Mutations in an antibody Fv directed at the FliG C-terminal domain

The target is a Bacteriovoracales protein containing the C-terminal domain of the flagellar motor switch protein FliG: MENNANAENGIFINGKAQIIEMLKFMTAKERATLLKNVRMRNPSLAKELYAESITFETIYSLDQVDLAQIIQFVKGPIMGVALKTAPAEFQRKMLQSCPREYAEEAYTYLTKNLGGNEERDVTRAQKRVSDTIVALNNRGRISL

The starting binder is an antibody Fv: VH: EVQLQESGPSLVKPSQTLSLTCSVTGDSSRKEAWSWIRKFPGNKLEYMGYISYDGDADYHPSLKSRISITRDTSKNQHYLQLSSVTTEDTATYYCANSELAYWGEGTLVTVSA VL: DIVLTQSPATLSVTPGDSVSLSCRASQSVGSNLHWYQQKSHESPRLLIKYAKQRVSGIPSRFSGSGSGTDFTLSINSVETEDFGMYFCQQEDLELSTFGGGTKLEIK

The predicted pose of the binder on its target:
């Protein structure tokens, strides 16, 4: 009989996953302060935590110049799926900010019923967008 | 307008480390990442890697075990080091901005005994 | 890795001719395909970015077309200063690659 009692419960309290979740709810100033403090002790961990702290919702704060860079690296269908959970105001802003052909393609997938795995498909599409934001920032093509 | 200039030795012996400097001048109000590219005899171009404005670098997978890109922001310089060179590393080496819109003049490095 | 195949390897023309240079990607790159010119003893010069966008200062006789896997650089009425090497480049966030080049030479 495996005793799952007391010895293992403490291992998960201070894990990397808990820190990543905290970063998602922090203000930009709080997040920068935390990452600065982590960087003092472990630069590699701070870099990883920063990359993990970038979420799809980061796109809401980007200006039109930065959005134009993102659409060069995220295909219209993927952007359309990613936008399904975005506020209607941002959906309109995004589609009005891109070339007509791209916007039509994205809108087709934004409104398309994806069936039983829609939540998974949206999550994967949003991850593609957030990974693109991180990569473009690392290359100096956008500024966060 | 940004200007880039490569410098370093033109001849390196096999097994040594190739070391190059890129000096950046001109208007650089943007936070910029800087790239290294090389052109082999026979006109083959290879993207080697880049360094972000924060000092993080990323490299071509085939070079990852022996390449290092670093920077000194106070001097507006960034550096390429390529260890354990062979004659196959003979090429013209370029530095460039992240879009590859501004290139240095290039410097030929020959690896020969 | 994404392989870019440029054709022809060499293109011999007379000034005034119009030409098309081909670049084919081994898998779709969307519009992330750029064109460069390199003359002897010079650095590469960016001509066209994102398949179709001519860079400021590039003569209007240069144009780009295509998307996905098949791309074309067109030069209408080649001028003597246009002779040299032409490269395509795909911009992948993980790994960027270049084509093998097309040499444009005087006939």

Binder residues carry the prefix H: or L: for the heavy or light chain and are numbered sequentially along each; target residues have no prefix. All structures and outcomes are computed, and none is confirmed by experiment.

The site centers on R139, in a helix, and R141, in the adjoining loop. At the start, H:A33 and H:Y50 lie against R139, while H:E99 and L:E91 form salt bridges with R141. The light chain also covers Q72, F73, T132 and A135, and CDR-H2 reaches N138 and K47.

Trial 1 changes D to E at position H:58, E to P at H:99 and D to N at L:92. Predicted affinity falls sharply relative to the starting design. The variant has no reliable pose. Proline removes the CDR-H3 salt bridge to R141 and constrains the backbone, a possible cause that cannot be separated from the other mutations.

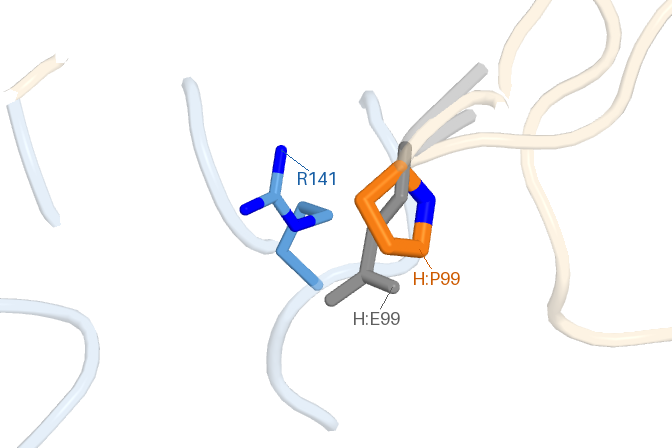
E to P at H:99 near R141, laid onto the earlier pose, with the old side chain gray, the new one orange and target residues blue. Dashes in these pictures mark polar contacts in a single prediction; the text follows the consensus of the predictions, so the two can differ.

Trial 2 changes Y to R at position L:50 and L to T at L:93. Taken together, they appear to strongly disfavor modelled binding. The tyrosine meets Q72 and hydrogen-bonds to R141, and the leucine covers F73, T132 and A135. The new contacts are uncertain, but arginine may repel R141, and threonine offers less nonpolar surface.

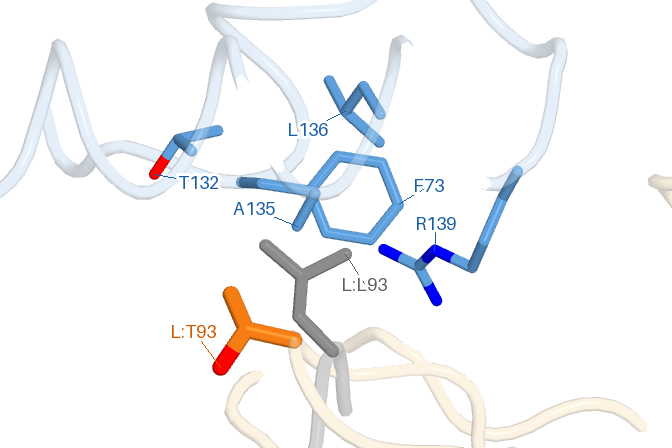
L to T at L:93, with F73, T132, A135, L136 and R139.

Trial 3 changes R to K at position H:30, E to R at H:99 and R to S at L:54. The variant is predicted to bind worse. Of the original residues, only H:E99 has a steady partner, R141. Reversing its charge plausibly creates repulsion, although no dependable pose shows this.

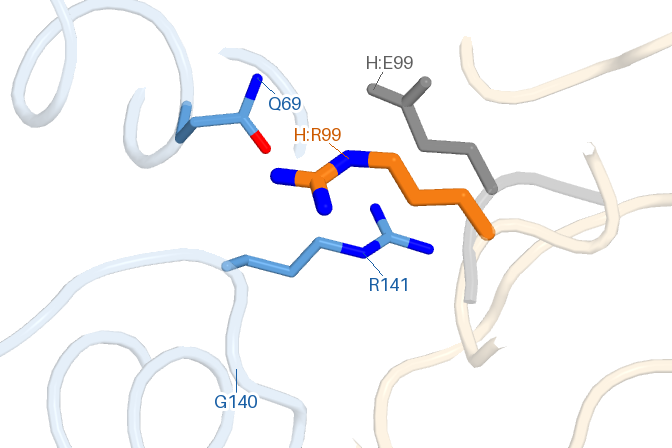
E to R at H:99, with Q69, G140 and R141.

Trial 4 changes N to L at position L:32 and L to S at L:95. The variant is expected to gain affinity, and both mutations are kept. In CDR-L1, leucine touches Q72 and F73, where asparagine meets only F73. L:Y50 also gains contact with F73, while L:L93 loses its backbone hydrogen bond to R139. Position L:95 has no steady contact in either form, so better nonpolar cover around F73 is the likelier explanation.

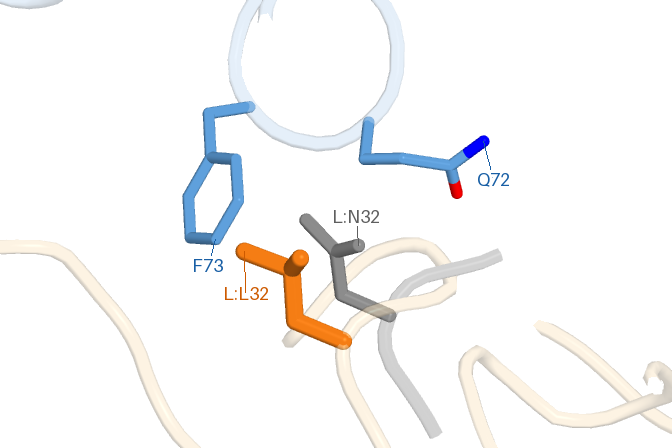
N to L at L:32, with Q72 and F73.

Trial 5 changes A to N at position H:33, Q to L at L:53 and E to F at L:91. Its computed affinity, set against the best design so far, comes out far behind. The complex cannot be placed with confidence. Phenylalanine forfeits the CDR-L3 salt bridge to R141, and asparagine may crowd R139 where the small alanine fits.

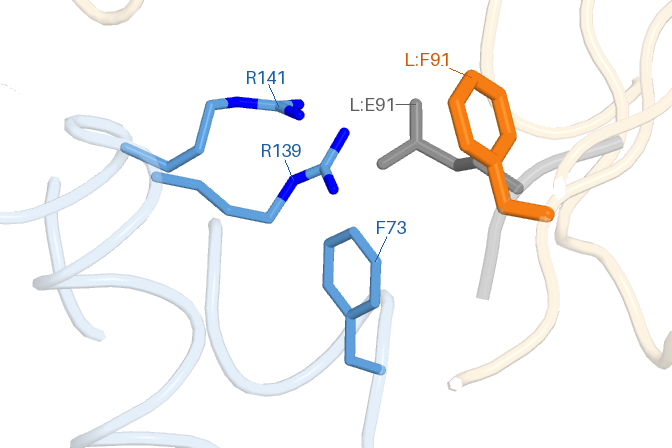
E to F at L:91, laid onto the earlier pose, with F73, R139 and R141.

Trial 6 changes S to E at position L:28, Y to L at L:50 and L to E at L:93. Predicted affinity is greatly decreased, and the binding geometry is unresolved. Both L:Y50 and L:L93 rest on F73 beforehand. Leucine cannot reproduce the tyrosine's hydrogen bond to R141, and glutamate probably suits the nonpolar patch of F73, A135 and L136 poorly.

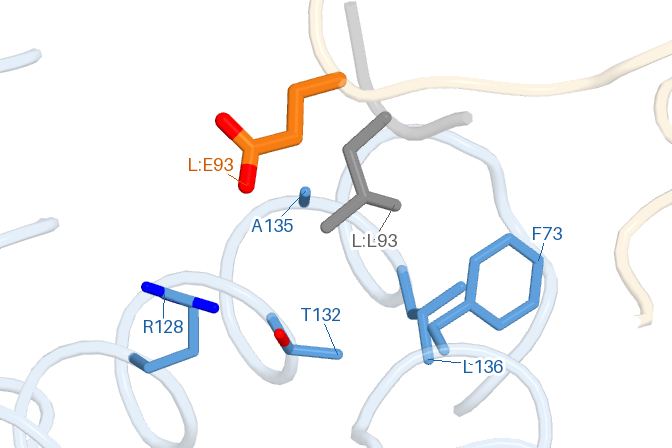
L to E at L:93, laid onto the earlier pose, with F73, R128, T132, A135 and L136.

Trial 7 changes Y to Q at position H:53 and L to F at L:32. The pair appears to weigh heavily against predicted binding. H:Y53 only grazes N137 and N138, whereas L:L32 sits against Q72 and F73. A rigid phenyl ring may be too bulky there, but without a trustworthy pose this is conjecture.

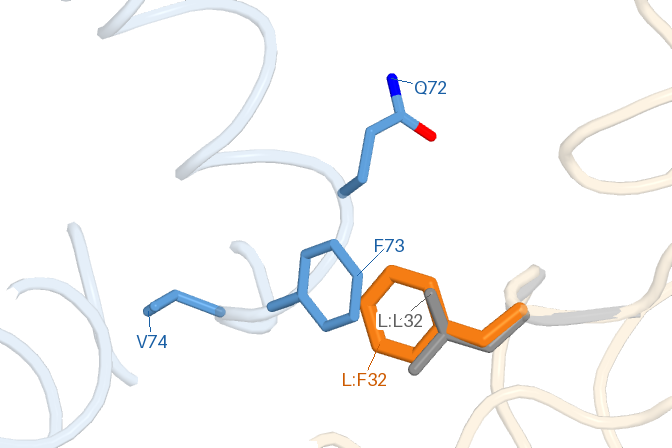
L to F at L:32, laid onto the earlier pose, with Q72, F73 and V74.

Trial 8 changes D to E at position H:58 and D to T at L:92. The variant is predicted to bind better, and both mutations carry forward. L:D92 has by now no steady contact, whereas L:T92 makes a backbone hydrogen bond to R139; the branched threonine may help set the shape of CDR-L3. Neither acid at H:58 holds the target steadily here. Nearby, H:S98 gains hydrogen bonds to R141, H:E99 loses its salt bridge, L:Y50 moves its hydrogen bond from R141 to Q69, and L:L93 leaves A135.

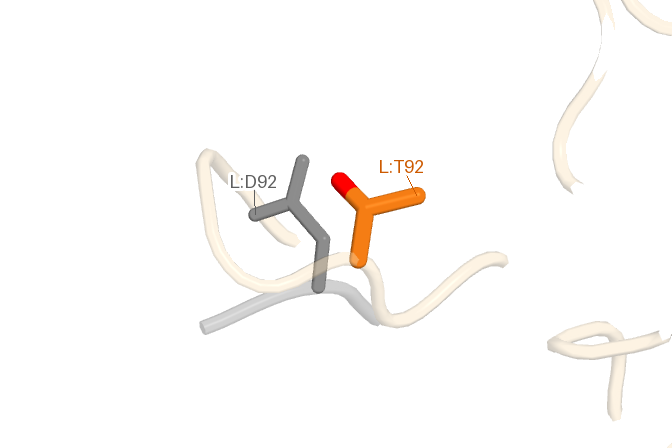
D to T at L:92, with no target residue near enough to draw.

Trial 9 changes D to L at position H:56 and S to W at H:98. The variant is expected to lose much of its affinity. H:D56 only brushes K47, but H:S98 in CDR-H3 hydrogen-bonds to R141 and the backbone of R139. No convincing pose emerges, perhaps because tryptophan cannot fit this close polar network.

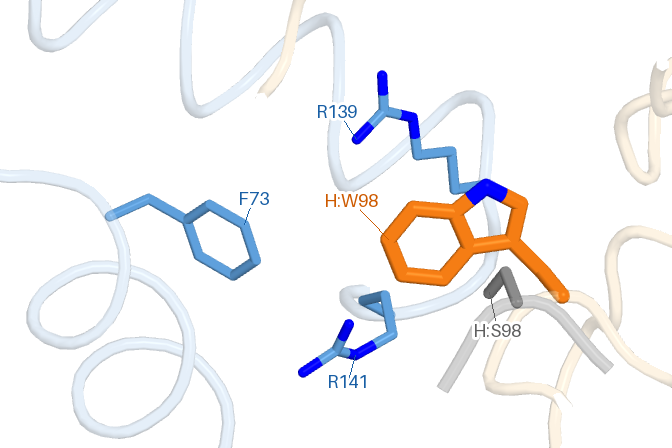
S to W at H:98, with F73, R139 and R141.

Trial 10 changes Y to D at position H:50 and Y to L at L:50. Modelled affinity comes out far behind the best design so far. The heavy-chain ring lies against R139, and the light-chain tyrosine covers Q72 and F73 while bonding to Q69. The replacements cannot be located reliably, but the result suggests that aromatic surface matters at one or both positions.

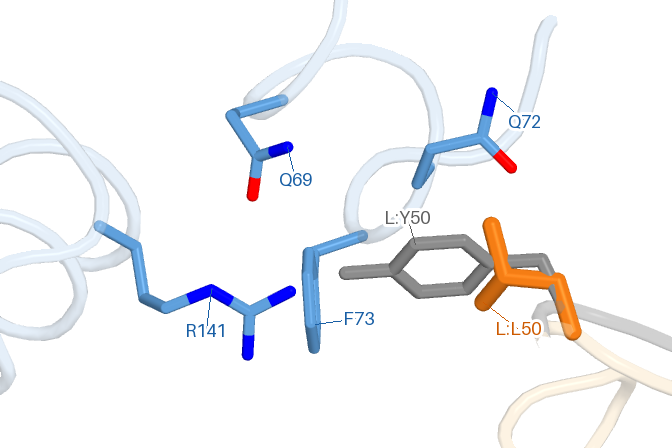
Y to L at L:50, with Q69, Q72, F73 and R141.

Trial 11 changes S to Y at position H:52 and E to Q at L:94. Predicted affinity drops steeply, leaving no well-defined complex. H:S52 sits against N138, where tyrosine may lack room. Neutralizing L:E94 could also remove a weak attraction to R128, which it skims.

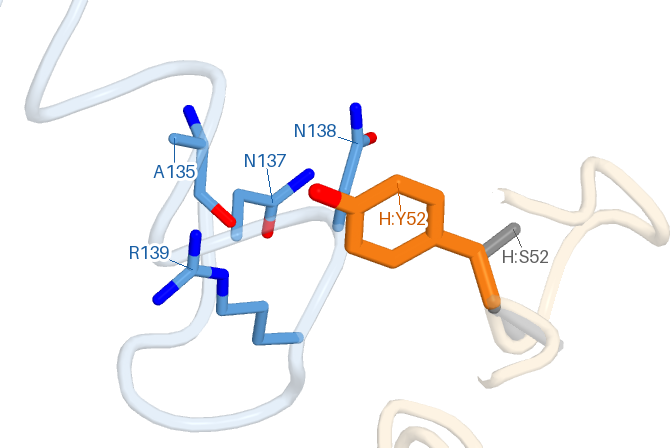
S to Y at H:52, laid onto the earlier pose, with A135, N137, N138 and R139.

Trial 12 changes S to Y at position H:98 and Y to H at L:50. Together they appear highly unfavorable to computed binding. The pose is uncertain. A large ring again replaces the serine beside R139 and R141 and may obstruct them, while histidine may be too short to cover F73 and still reach Q69.

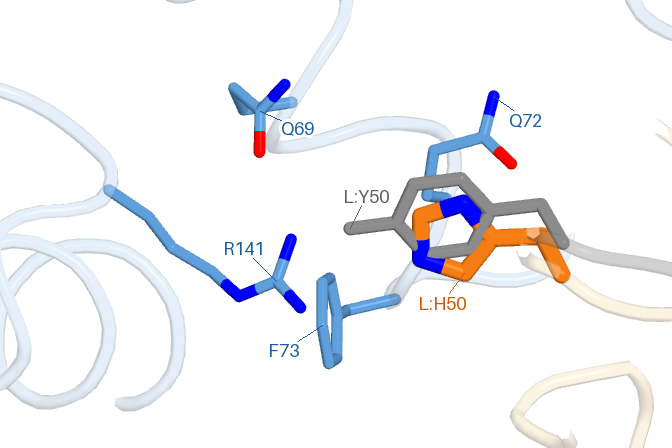
Y to H at L:50, with Q69, Q72, F73 and R141.

Trial 13 changes S to F at position H:28, D to L at H:54 and G to D at L:30. The variant is modelled as binding better, and all three mutations are retained. None of the old residues has a steady contact. Now H:L54 in CDR-H2 lays its nonpolar side chain against the target's Y50, and L:D30 in CDR-L1 forms a salt bridge with K75; H:F28 remains unengaged. H:K31 also reaches S143 and the backbone of L144, and H:Y53 hydrogen-bonds to N137, although L:E91 leaves F73. The gain plausibly reflects this wider footprint.

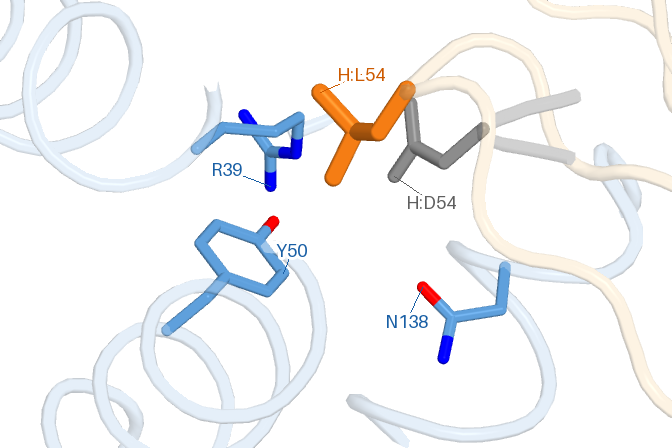
D to L at H:54, with the target's R39, Y50 and N138.

Trial 14 changes S to D at position H:29, S to K at L:31 and S to I at L:96. The variant is expected to lose affinity. None of the serines contacts the target steadily, whereas L:K31 meets Q72, H:D29 grazes S143 and L:E91 returns to F73. These added contacts do not explain the loss.

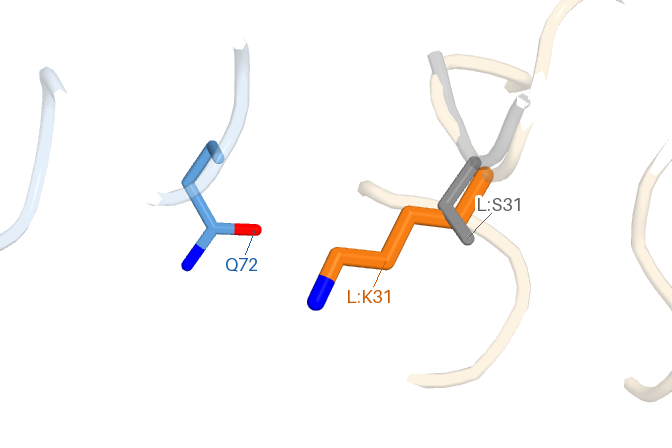
S to K at L:31, with Q72.

Trial 15 changes Y to L at position H:53, D to Q at L:30 and Q to N at L:53. Its predicted affinity trails that of the best design so far. L:Q30 still touches K75 but lacks the charge for a salt bridge. H:L53 cannot keep the hydrogen bond to N137, the shorter L:N53 loses the one to Q72, and H:K31 releases S143 and L144. These polar losses may share the cost.

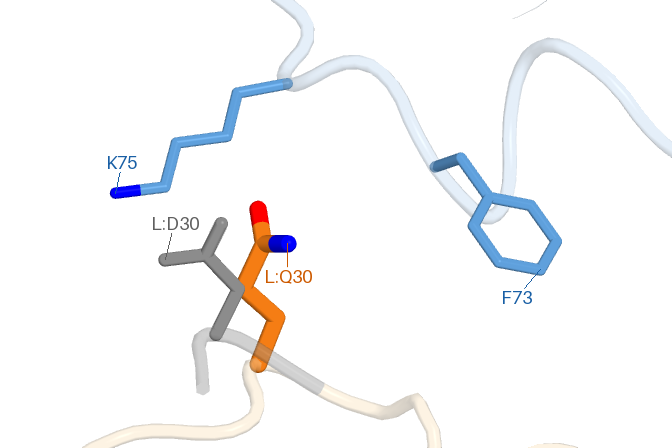
D to Q at L:30, with F73 and K75.

Trial 16 changes A to Q at position H:57, D to E at L:30 and L to E at L:93. Computed affinity is greatly decreased. The salt bridge to K75 survives, but H:57 loses its backbone hydrogen bond to K47. L:E93 keeps the backbone bond to R139 and trades contact with F73 for a hydrogen bond to T132. As in trial 6, a charged group may be a poor substitute for leucine beside the aromatic ring.

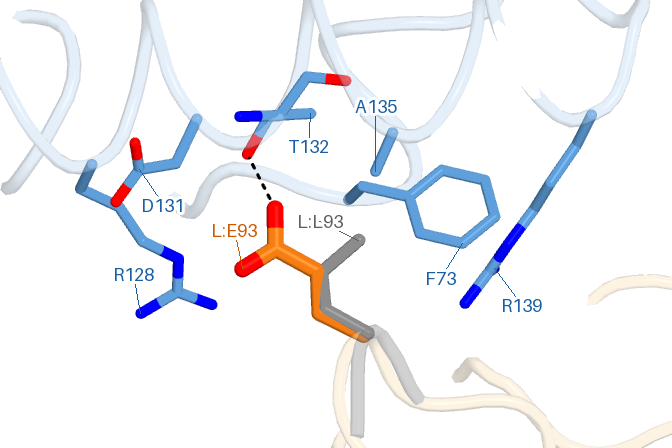
L to E at L:93, with F73, R128, D131, T132, A135 and R139.

Trial 17 changes A to V at position H:101 and S to I at L:96. The pair appears roughly neutral for predicted binding and is not kept. H:101 has no steady contact either way, and L:I96 only brushes R139. L:E91 gains contact with F73 and R139 while L:L93 shifts from F73 to D131, changes that may offset each other.

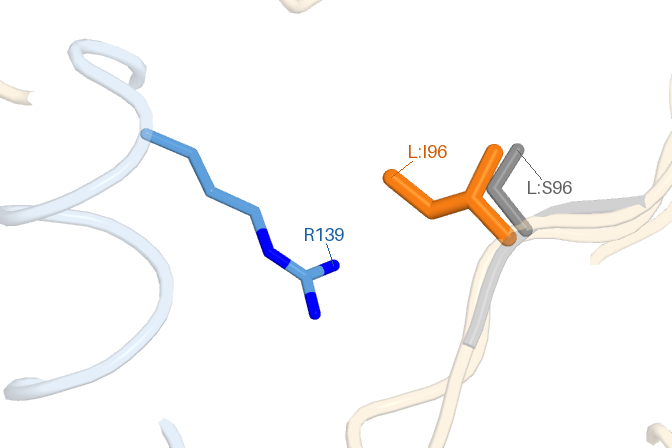
S to I at L:96, with R139.

The best design overall comes from trial 13 and is predicted to bind far better than the start. It carries H:F28, H:L54, H:E58, L:D30, L:L32, L:T92 and L:S95: VH: EVQLQESGPSLVKPSQTLSLTCSVTGDFSRKEAWSWIRKFPGNKLEYMGYISYLGDAEYHPSLKSRISITRDTSKNQHYLQLSSVTTEDTATYYCANSELAYWGEGTLVTVSA VL: DIVLTQSPATLSVTPGDSVSLSCRASQSVDSLLHWYQQKSHESPRLLIKYAKQRVSGIPSRFSGSGSGTDFTLSINSVETEDFGMYFCQQETLESSTFGGGTKLEIK

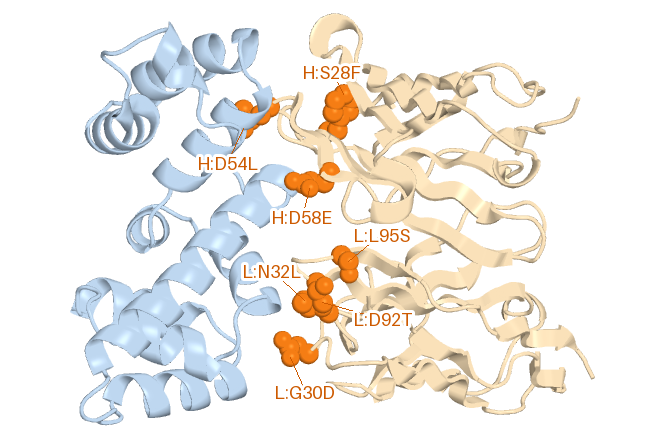
The final complex, with the target pale blue, the binder pale orange and side chains that differ from the start as orange spheres.

Because every trial combines mutations, the preferences of single positions remain inferences. Around R139 and R141, the predictions favor an acid at L:91, which ends up bridging both arginines, a small hydrogen-bonding serine at H:98, tyrosine at H:50, and backbone hydrogen bonds from L:T92 and L:L93. Around F73 they favor uncharged cover from leucines at L:32 and L:93 and tyrosine at L:50. At the rim they favor an acid at L:30 for K75, acids at H:56 and H:58, which pair with R39 and K47 in the final design, leucine at H:54 for the target's Y50, and side chains at H:53 and L:53 that can hydrogen-bond to N137 and Q72. They disfavor designs with added bulk at H:33, H:52 or H:98, phenylalanine at L:32, proline or arginine at H:99, a polar side chain at L:93, or a replacement for the tyrosine at L:50.